# Antibody substitutions against a cupin protein

The target is a Cupin type-2 domain-containing protein from Bacteroidota.

Target sequence (residues unprefixed): MNILENITFSTEKPNVLYLRKNEKVKYFAIALGKNAVLKKHTAPVVSTLVVLKGEINFILDGKVHHLKPFDVFEIPLDIEHEVHGLFDENLFTVNQEF

Starting antibody Fv (heavy chain H: and light chain L:, each numbered sequentially): VH: QVQLQESGPGLVKPSETLSLTCTVSGFSISKYRLHWVRQAPGKGLEWLGVIFPSGRTSYNTPFTSRLTISVDTSKNQFSLKLSSVTAADTAVYYCARSPPTGFDHWGQGTLVTVSS VL: EIVLTQSPDFQSVTPKEKVTITCRASQSVLFRLHWYQQKPDQSPKLLIKHADILESGIPSRFSGSGSGTDFTLTINSLEAEDAATYYCQQEFSSPWTFGQGTKLEIK

Predicted structure:
């Protein structure tokens, strides 16, 4: 399966593609179009984010982290964050172990 | 073995503070998110707020000025205080816990009536 | 705030029939959607977590599906004890809101 062939970039909303989902693992890709926002929320477990395409601003507890392709970022548990897509096509994966 | 039990007065006068305690057993209270949810007679579930393991709290918007949730780890208890109550606060009050995935254990609920 | 709208509000059902309840979120909640069952005079009981994962001890006639904004709870071959009110709930963003509920009654 190719992630780019199976996901849509929208300026209006994030789109999600599951790569692996079971009771112990949630591994998924998120696509954001230009200026699209994955709105403020919290992660239920410590999570690993990897940028694959485009660039994003990851806003964590009011601080901006500018992430570029192949940057790896650890998302802390229960801290509010949001993600803004900067390019026309922005793609990152998130891995969560439960 | 996981259990939660609400306790407190069943009748509270208008303008006073509603105070409830949830006593837990079978798990470490410091490891879970702890919630209060209420249900007015004949109505749906209304989430009130949570206290996180860190001690942070988050409250539903209508309650931010009136609600306090706190924890006492030495007693395996967490509590709710809702100030300036009116008849609209009459409901069954539930405590619940959440692991990362949903509210998996709930108390039995306790009816609180706000009346003169 | 994320509003969850369930459909239908009420349904009268016959045992052994298939029942479908929907939940629509006002914004994407990804997979962070749970389903609860509440019988009269009882506390809610978790049925389905993260849209489609069955909670331990829940009968396999219950299943969930969906992601993003549109979610479905399905009861295959309804049993009499399934008469209850069903709530969806999102755990994506605080406040962690519930749907208005769907009441199932037995014909």
């Amino acid at each position: 399966m190719n992630i780019l062939e199976n996901i849509t970039f929208s300026t209006e909303k994030p789109n999600v593609l599951y790569l692996r989902k079971n009771e112990k693992v949630k591994y998924f890709a998120i696509a954001l179009g230009k200026n699209a926002v994955l709105k403020k929320h919290t992660a239920p477990v410590v999570s690993t984010l990897v940028v694959l395409k485009g660039e994003i601003n990851f806003i964590l507890d009011g601080k901006v982290h500018h992430l570029k392709p192949f940057d790896v970022f650890e998302i802390p548990l229960d801290i509010e964050h949001e993600v803004h897509g900067l390019f026309d096509e922005n793609l990152f994966t998130v891995n969560q172990e439960f | 073995q996981v259990q939660l039990q609400e306790s407190g007065p069943g009748l509270v006068k208008p303008s006073e503070t509603l105070s409830l305690t949830c006593t837990v057993s079978g798990f470490s209270i410091s490891k879970y998110r702890l919630h209060w949810v209420r249900q007015a007679p004949g109505k749906g579930l209304e989430w009130l707020g949570v206290i996180f393991p860190s001690g942070r709290t988050s409250y539903n918007t209508p309650f931010t000025s009136r609600l306090t949730i706190s924890v006492d780890t030495s007693k395996n208890q967490f509590s709710l205080k809702l100030s300036s109550v009116t008849a609209a606060d009459t409901a069954v009050y539930y405590c619940a816990r959440s692991p990362p995935t949903g509210f998996d254990h709930w108390g039995q609920g306790t009816l609180v009536t706000v009346s003169s | 705030e994320i509003v969850l709208t369930q459909s239908p509000d009420f349904q009268s059902v016959t045992p052994k029939e298939k029942v479908t309840i929907t939940c629509r979120a006002s914004q994407s909640v990804l997979f962070r959607l749970h389903w609860y069952q509440q019988k009269p005079d009882q506390s809610p009981k978790l049925l389905i977590k993260h849209a489609d994962i069955l909670e331990s001890g829940i009968p396999s006639r219950f299943s969930g599906s969906g992601s993003g904004t549109d979610f479905t709870l399905t009861i295959n071959s309804l049993e009499a004890e399934d008469a209850a009110t069903y709530y969806c709930q999102q755990e994506f963003s605080s406040p962690w809101t519930f749907g208005q509920g769907t009441k199932l009654e037995i014909k």

None of these antibodies has been made or assayed, so all structures and binding outcomes are predictions.

## F to Y at position L:92

The starting design is the first template, and its L:F92 rests against target L38 and H41. Is this variant predicted to bind less well than the template?

Yes, weaker binding is predicted, so the template stays. L:Y92 still meets H41 and hydrogen bonds to it and to the K39 backbone, while L:F31 gains a backbone hydrogen bond to Y18. The L38 contact disappears, however, and the polar gains may not repay that hydrophobic loss.

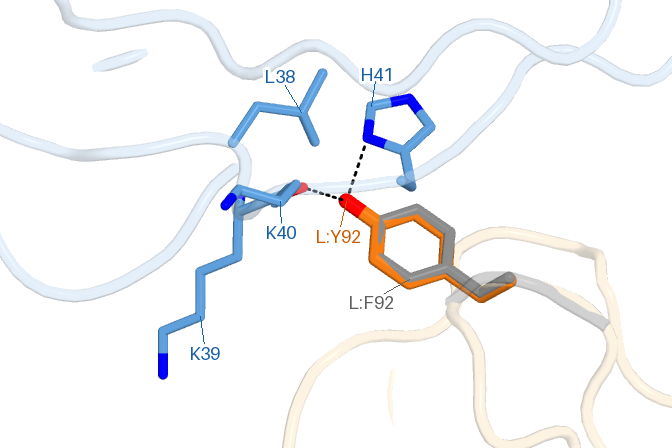
F to Y at position L:92, with the old side chain gray, the new one orange, and target L38, K39, K40 and H41 blue. Throughout, dashed lines are the polar contacts of just the one model drawn; only those that persist from model to model count as bonds in the text.

## R to M at position L:32 and S to A at position L:93

L:R32 hydrogen bonds to the T42 backbone and touches P44; L:S93 does likewise with the K40 backbone and H41. Which prediction fits this variant: a stronger binder than the template, or a weaker one?

A much weaker one, which is set aside. The new residues still touch P44 and H41, and L:S28 reaches P14, but nonpolar side chains cannot make the two hydrogen bonds. That loss is the likely cause.

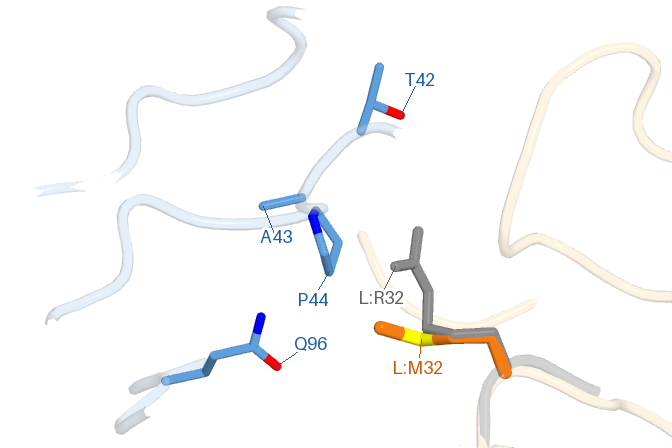
R to M at position L:32, near target T42 and P44.

## P to Y at position H:100 and T to W at position H:101

In CDR-H3, H:P100 nestles against P44, V45 and F98, and H:T101 also meets F98. Could these substitutions cost the binder some of its predicted grip?

Yes, the predicted grip loosens sharply, and the template stays. No reliable binding geometry emerges, perhaps because two large rings overcrowd this patch.

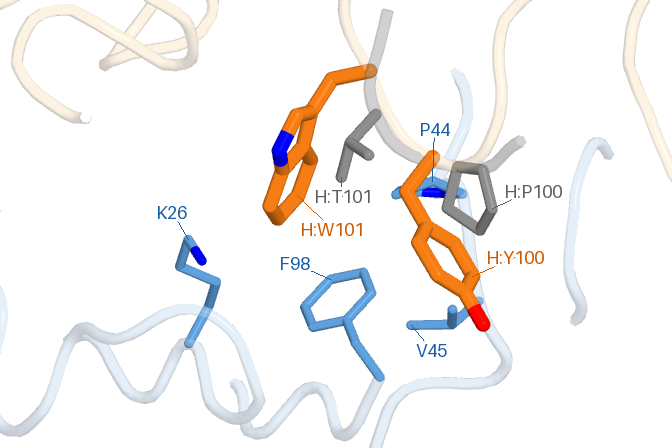
P to Y at position H:100 and T to W at position H:101, near target P44, V45 and F98.

## P to M at position H:100 and Q to E at position L:27

H:P100 covers P44, V45 and F98, whereas L:Q27 only grazes K39. In predicted binding, is this variant an improvement or a regression?

A large regression, so it is dropped. Its contacts are uncertain, but flexible methionine may fail to hold the loop as proline does.

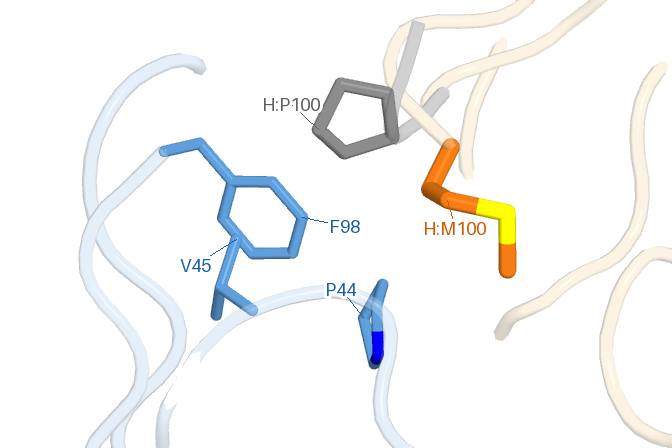
P to M at position H:100, beside target P44, V45 and F98.

## P to V at position H:100, K to N at position L:49 and H to I at position L:50

H:P100 occupies its hydrophobic patch, and framework residue L:K49 forms a salt bridge with E23. L:H50 touches K26 and F98, its backbone hydrogen bonding to K21. Is predicted binding better, worse or the same?

Far worse, and the template stands. The antibody cannot be placed with confidence; losing both proline's rigidity and a charge pair is a plausible reason.

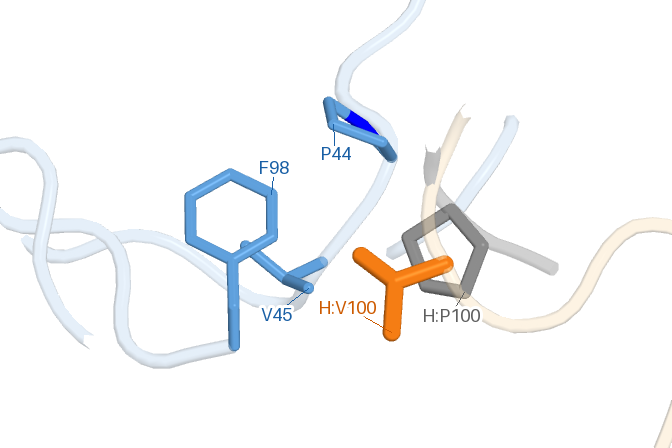
P to V at position H:100, beside target P44, V45 and F98.

## P to W at position H:100, H to W at position L:50 and D to R at position L:52

H:P100 and L:H50 both contact F98, while L:D52 pairs with K21. Is this variant expected to bind more poorly than the template?

Yes, much weaker binding is expected, and nothing is kept. The arrangement is unresolved, though the tryptophans could crowd F98 and arginine could repel K21.

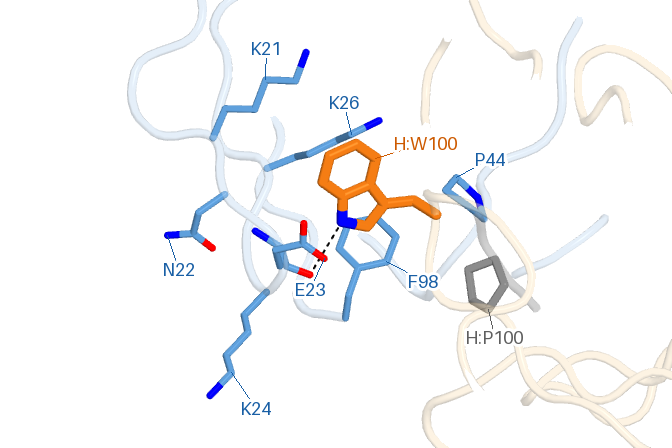
P to W at position H:100, with target K21, K26, P44 and F98.

## P to G at position H:100 and R to I at position L:32

Both original residues lean on P44, and L:R32 also bonds to the T42 backbone. Is this variant predicted to be a stronger binder or a weaker one?

A far weaker one, so the template remains. No dependable contacts emerge. Glycine may slacken the loop, and isoleucine cannot supply arginine's hydrogen bond.

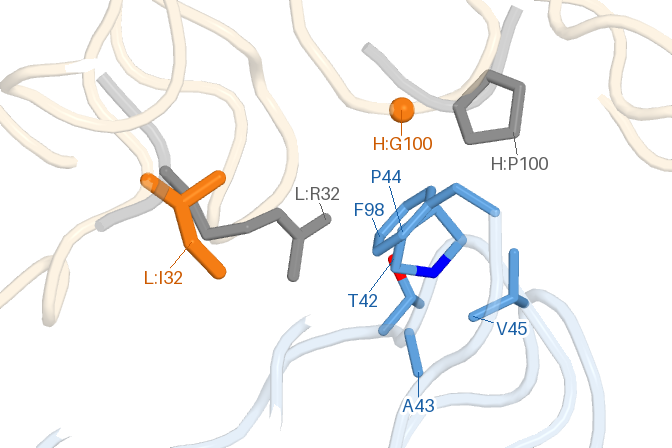
P to G at position H:100 and R to I at position L:32, near target T42, P44 and F98.

## T to Y at position H:101, R to W at position L:32 and H to W at position L:50

H:T101 and L:H50 touch F98, and L:R32 holds T42 and P44. Could these substitutions weaken the binder's modelled hold?

Yes, the modelled hold weakens greatly, and the variant is discarded. With three substitutions and no trustworthy structure, the contacts cannot identify the cause.

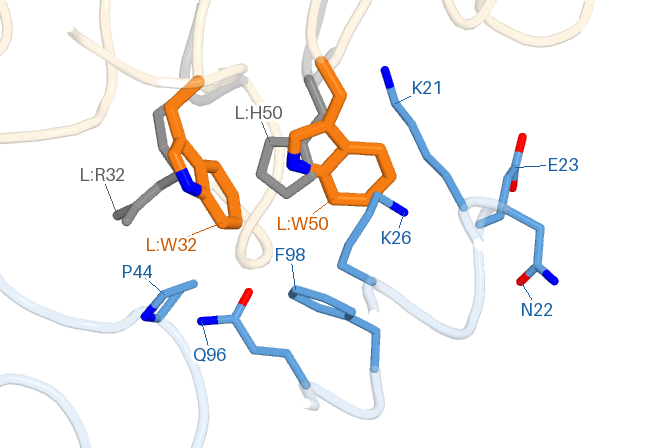
H to W at position L:50 and R to W at position L:32, near target K26, P44 and F98.

## P to Y at position H:53, R to K at position L:32 and D to E at position L:52

H:P53 has no lasting target contact, L:R32 bonds to T42, and L:D52 pairs with K21. Does computed binding improve or regress?

It regresses severely, leaving the template in place. The binding geometry is uncertain. Since both charges survive, side-chain shape or the loop's proline may matter.

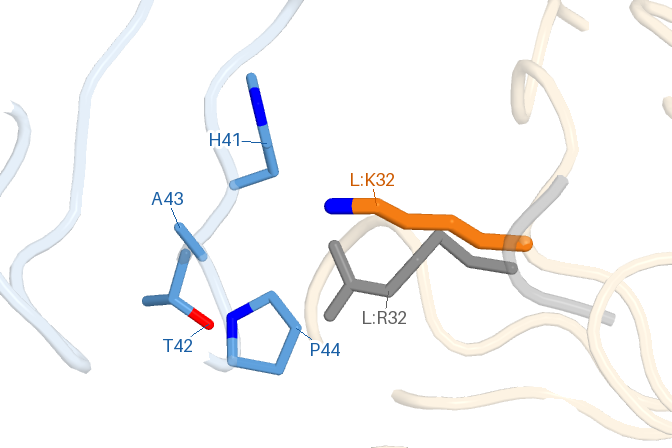
R to K at position L:32, near target H41, T42 and P44.

## L to F at position L:30, F to W at position L:92 and S to R at position L:94

L:L30 touches V16 and L38, L:F92 touches L38 and H41, and L:S94 has no regular target partner. Is this variant expected to bind better, worse or the same?

Better, and it becomes the template. L:F30 adds P14 and I30 to the earlier contacts. L:W92 retains L38 and H41 and bonds backbone to backbone with T42, while L:R94 hydrogen bonds to the D78 backbone. Elsewhere, L:I53 gains E23, L:F31 leaves F28, and L:H50 loses its K21 bond. Broader packing and new hydrogen bonds probably outweigh the losses, though no substitution can be credited alone.

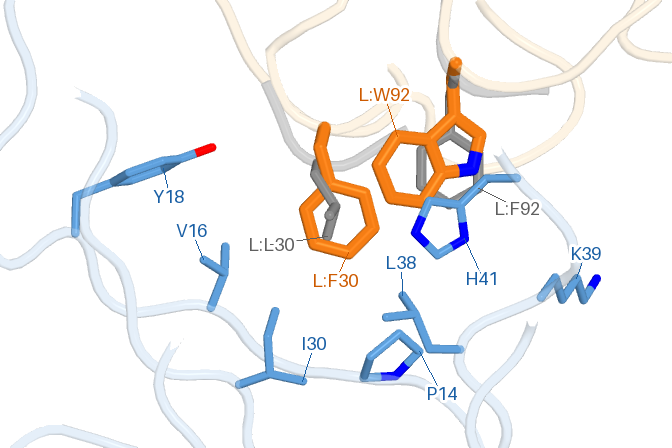
L to F at position L:30 and F to W at position L:92, near target V16, L38 and H41.

## F to M at position L:30

L:F30 lies against target P14, V16, I30 and L38. Is the methionine variant predicted to bind less well than the template?

No, better binding is predicted, and the substitution is carried forward. L:M30 contacts V16 and F28. Its flexible side chain may fit this hydrophobic strand surface more comfortably, despite touching fewer residues.

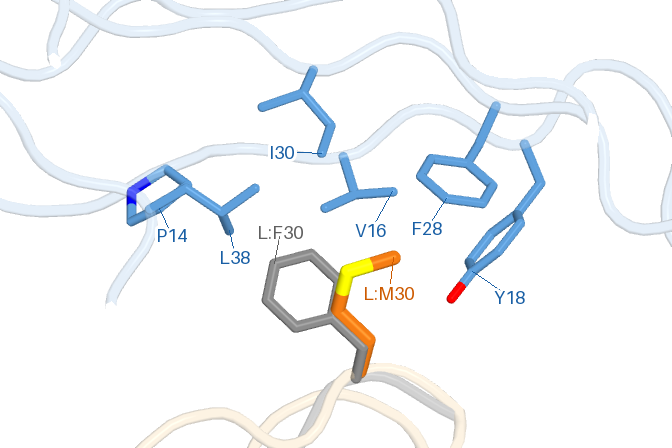
F to M at position L:30, near target V16, F28 and L38.

## F to L at position H:52 and I to F at position L:53

H:F52 sits against D78, and L:I53 against E23. Does the prediction describe a stronger binder or a weaker one?

A stronger one, and both substitutions join the template. H:L52 keeps D78, L:F53 spans N22 and E23, and L:S67 gains a hydrogen bond to Y18. The ring may cover this part of the target more fully, although leucine could also contribute.

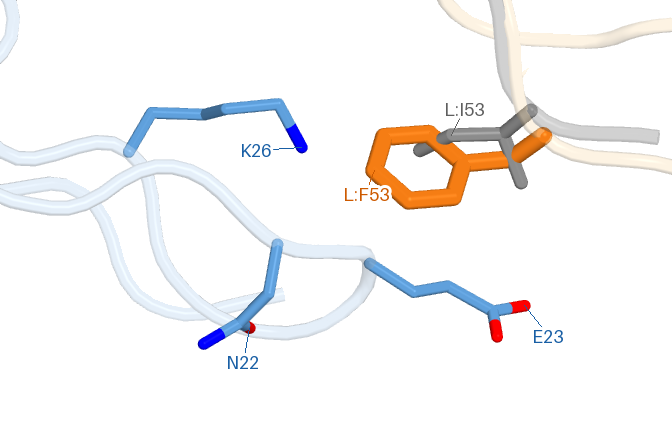
I to F at position L:53, near target N22, E23 and K26.

## P to T at position H:99 and T to Y at position H:101

H:P99 makes no consistent target contact, and H:T101 meets F98. Could this pair cost the binder some of its predicted grip?

No, the predicted grip tightens, and both are retained. H:Y101 keeps F98 and reaches E23, resting on it and hydrogen bonding to its backbone. H:T99 finds no steady partner, and the bond from L:S67 to Y18 disappears. Tyrosine's reach plausibly helps, but threonine may also reshape the loop. The earlier setback involving H:Y101 therefore probably reflects the accompanying tryptophans or the older template.

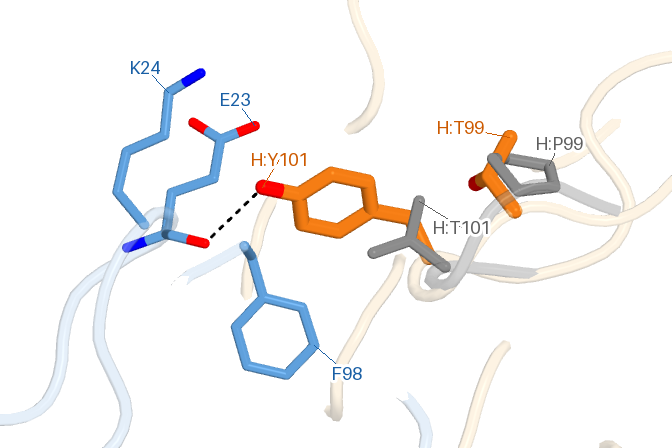
T to Y at position H:101 and P to T at position H:99, near target E23, K24 and F98.

## R to N at position L:32 and K to N at position L:49

L:R32 engages the T42 backbone and P44, while L:K49 pairs with E23. In predicted binding, is this an improvement or a regression?

A large regression, so neither is adopted. Both asparagines lose steady contact, probably being too short, and they carry no charge. L:F31 shifts from F98 to K21 and F28, and L:H50 trades its K26 hydrogen bond for a backbone bond to K21.

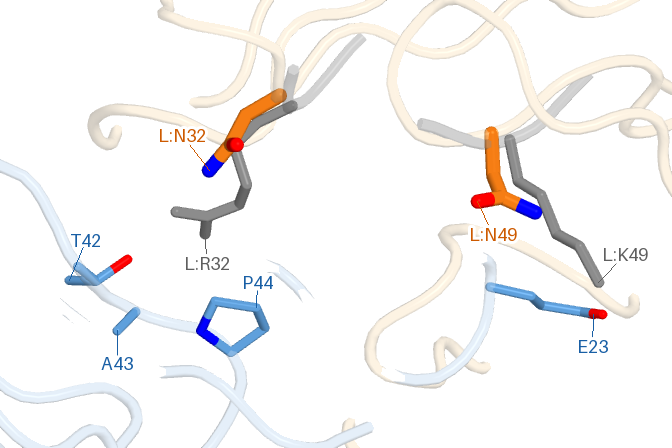
R to N at position L:32 and K to N at position L:49, near target E23, T42 and P44.

## P to Y at position H:100, F to W at position L:31 and W to S at position L:92

H:P100 covers P44, V45 and F98; L:F31 meets Y18, K26 and F98; L:W92 rests on L38 and H41. Is modelled binding better, worse or the same?

Much worse, and the template holds. H:Y100 gives up P44, which L:W31 picks up. L:S92 keeps the backbone bond to T42 but loses L38 and H41, and a salt bridge from H:R56 to D61 breaks. Lost packing is a likely contributor.

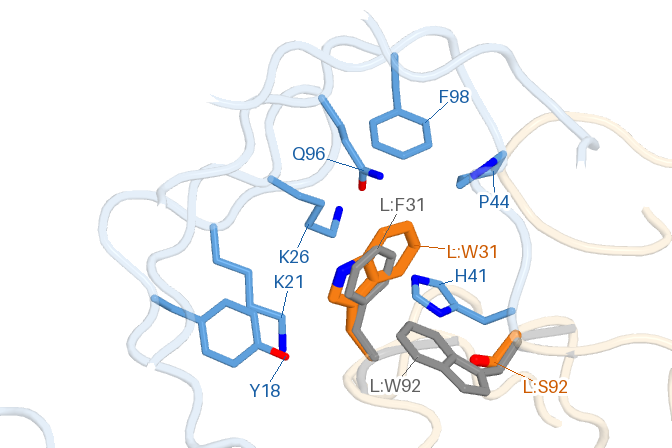
F to W at position L:31 and W to S at position L:92, near target Y18, H41 and P44.

## R to G at position H:33, E to A at position L:91 and R to K at position L:94

H:R33 bonds to the P44 backbone and pairs with D78. L:E91 brushes T42 and P44, and L:R94 bonds to the D78 backbone. Is weaker binding expected of this variant?

No, comparable binding is expected, and the template is unchanged. H:G33 and L:A91 lack steady contacts, L:K94 only skims D78, and H:R56 loses D61. The contacts do not explain this tolerance.

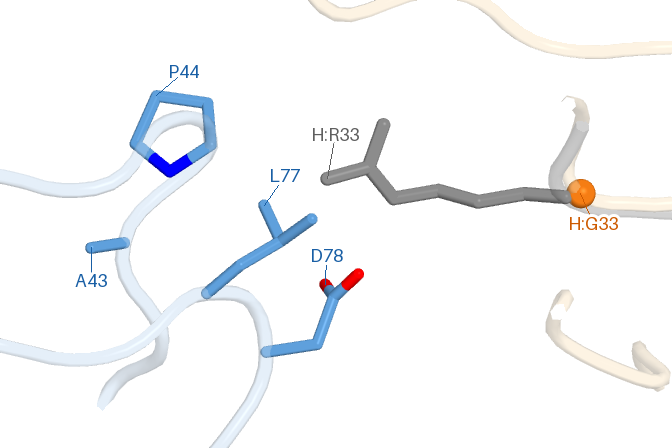
R to G at position H:33, near target P44 and D78.

## What this target wants from a binder

The best design, predicted to bind far better than the start, is: VH: QVQLQESGPGLVKPSETLSLTCTVSGFSISKYRLHWVRQAPGKGLEWLGVILPSGRTSYNTPFTSRLTISVDTSKNQFSLKLSSVTAADTAVYYCARSTPYGFDHWGQGTLVTVSS VL: EIVLTQSPDFQSVTPKEKVTITCRASQSVMFRLHWYQQKPDQSPKLLIKHADFLESGIPSRFSGSGSGTDFTLTINSLEAEDAATYYCQQEWSRPWTFGQGTKLEIK

It carries H:L52, H:T99, H:Y101, L:M30, L:F53, L:W92 and L:R94, and its interface is modelled with confidence.

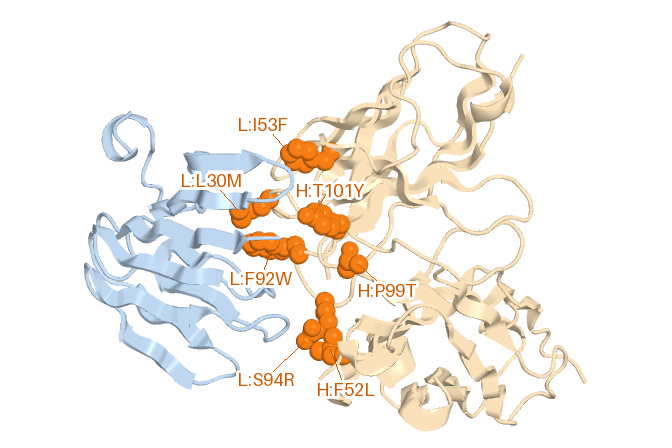
The final complex, with the target pale blue, the binder pale orange, and side chains that differ from the start as orange spheres.

The predictions favor compact proline at H:100 against P44, V45 and F98, and arginine at L:32 reaching the T42 backbone. Every variant replacing either fares much worse, although each also carries other substitutions. With the same caveat, they favor keeping L:H50 beside K26 and F98, positive L:K49 opposite E23, and negative L:D52 opposite K21.

Around this core, they favor flexible, hydrophobic methionine at L:30, the only gain traced to a single substitution. Aromatic side chains feature in the other gains: L:W92 over L38 and H41, L:F53 along N22 and E23, and H:Y101 between E23 and F98. The polar contacts with D78 appear more dispensable.

The predictions discourage crowding H:100 or L:50 with bulky rings, shortening L:32 and L:49, and giving up the packing of L:92 against L38, even in exchange for hydrogen bonds.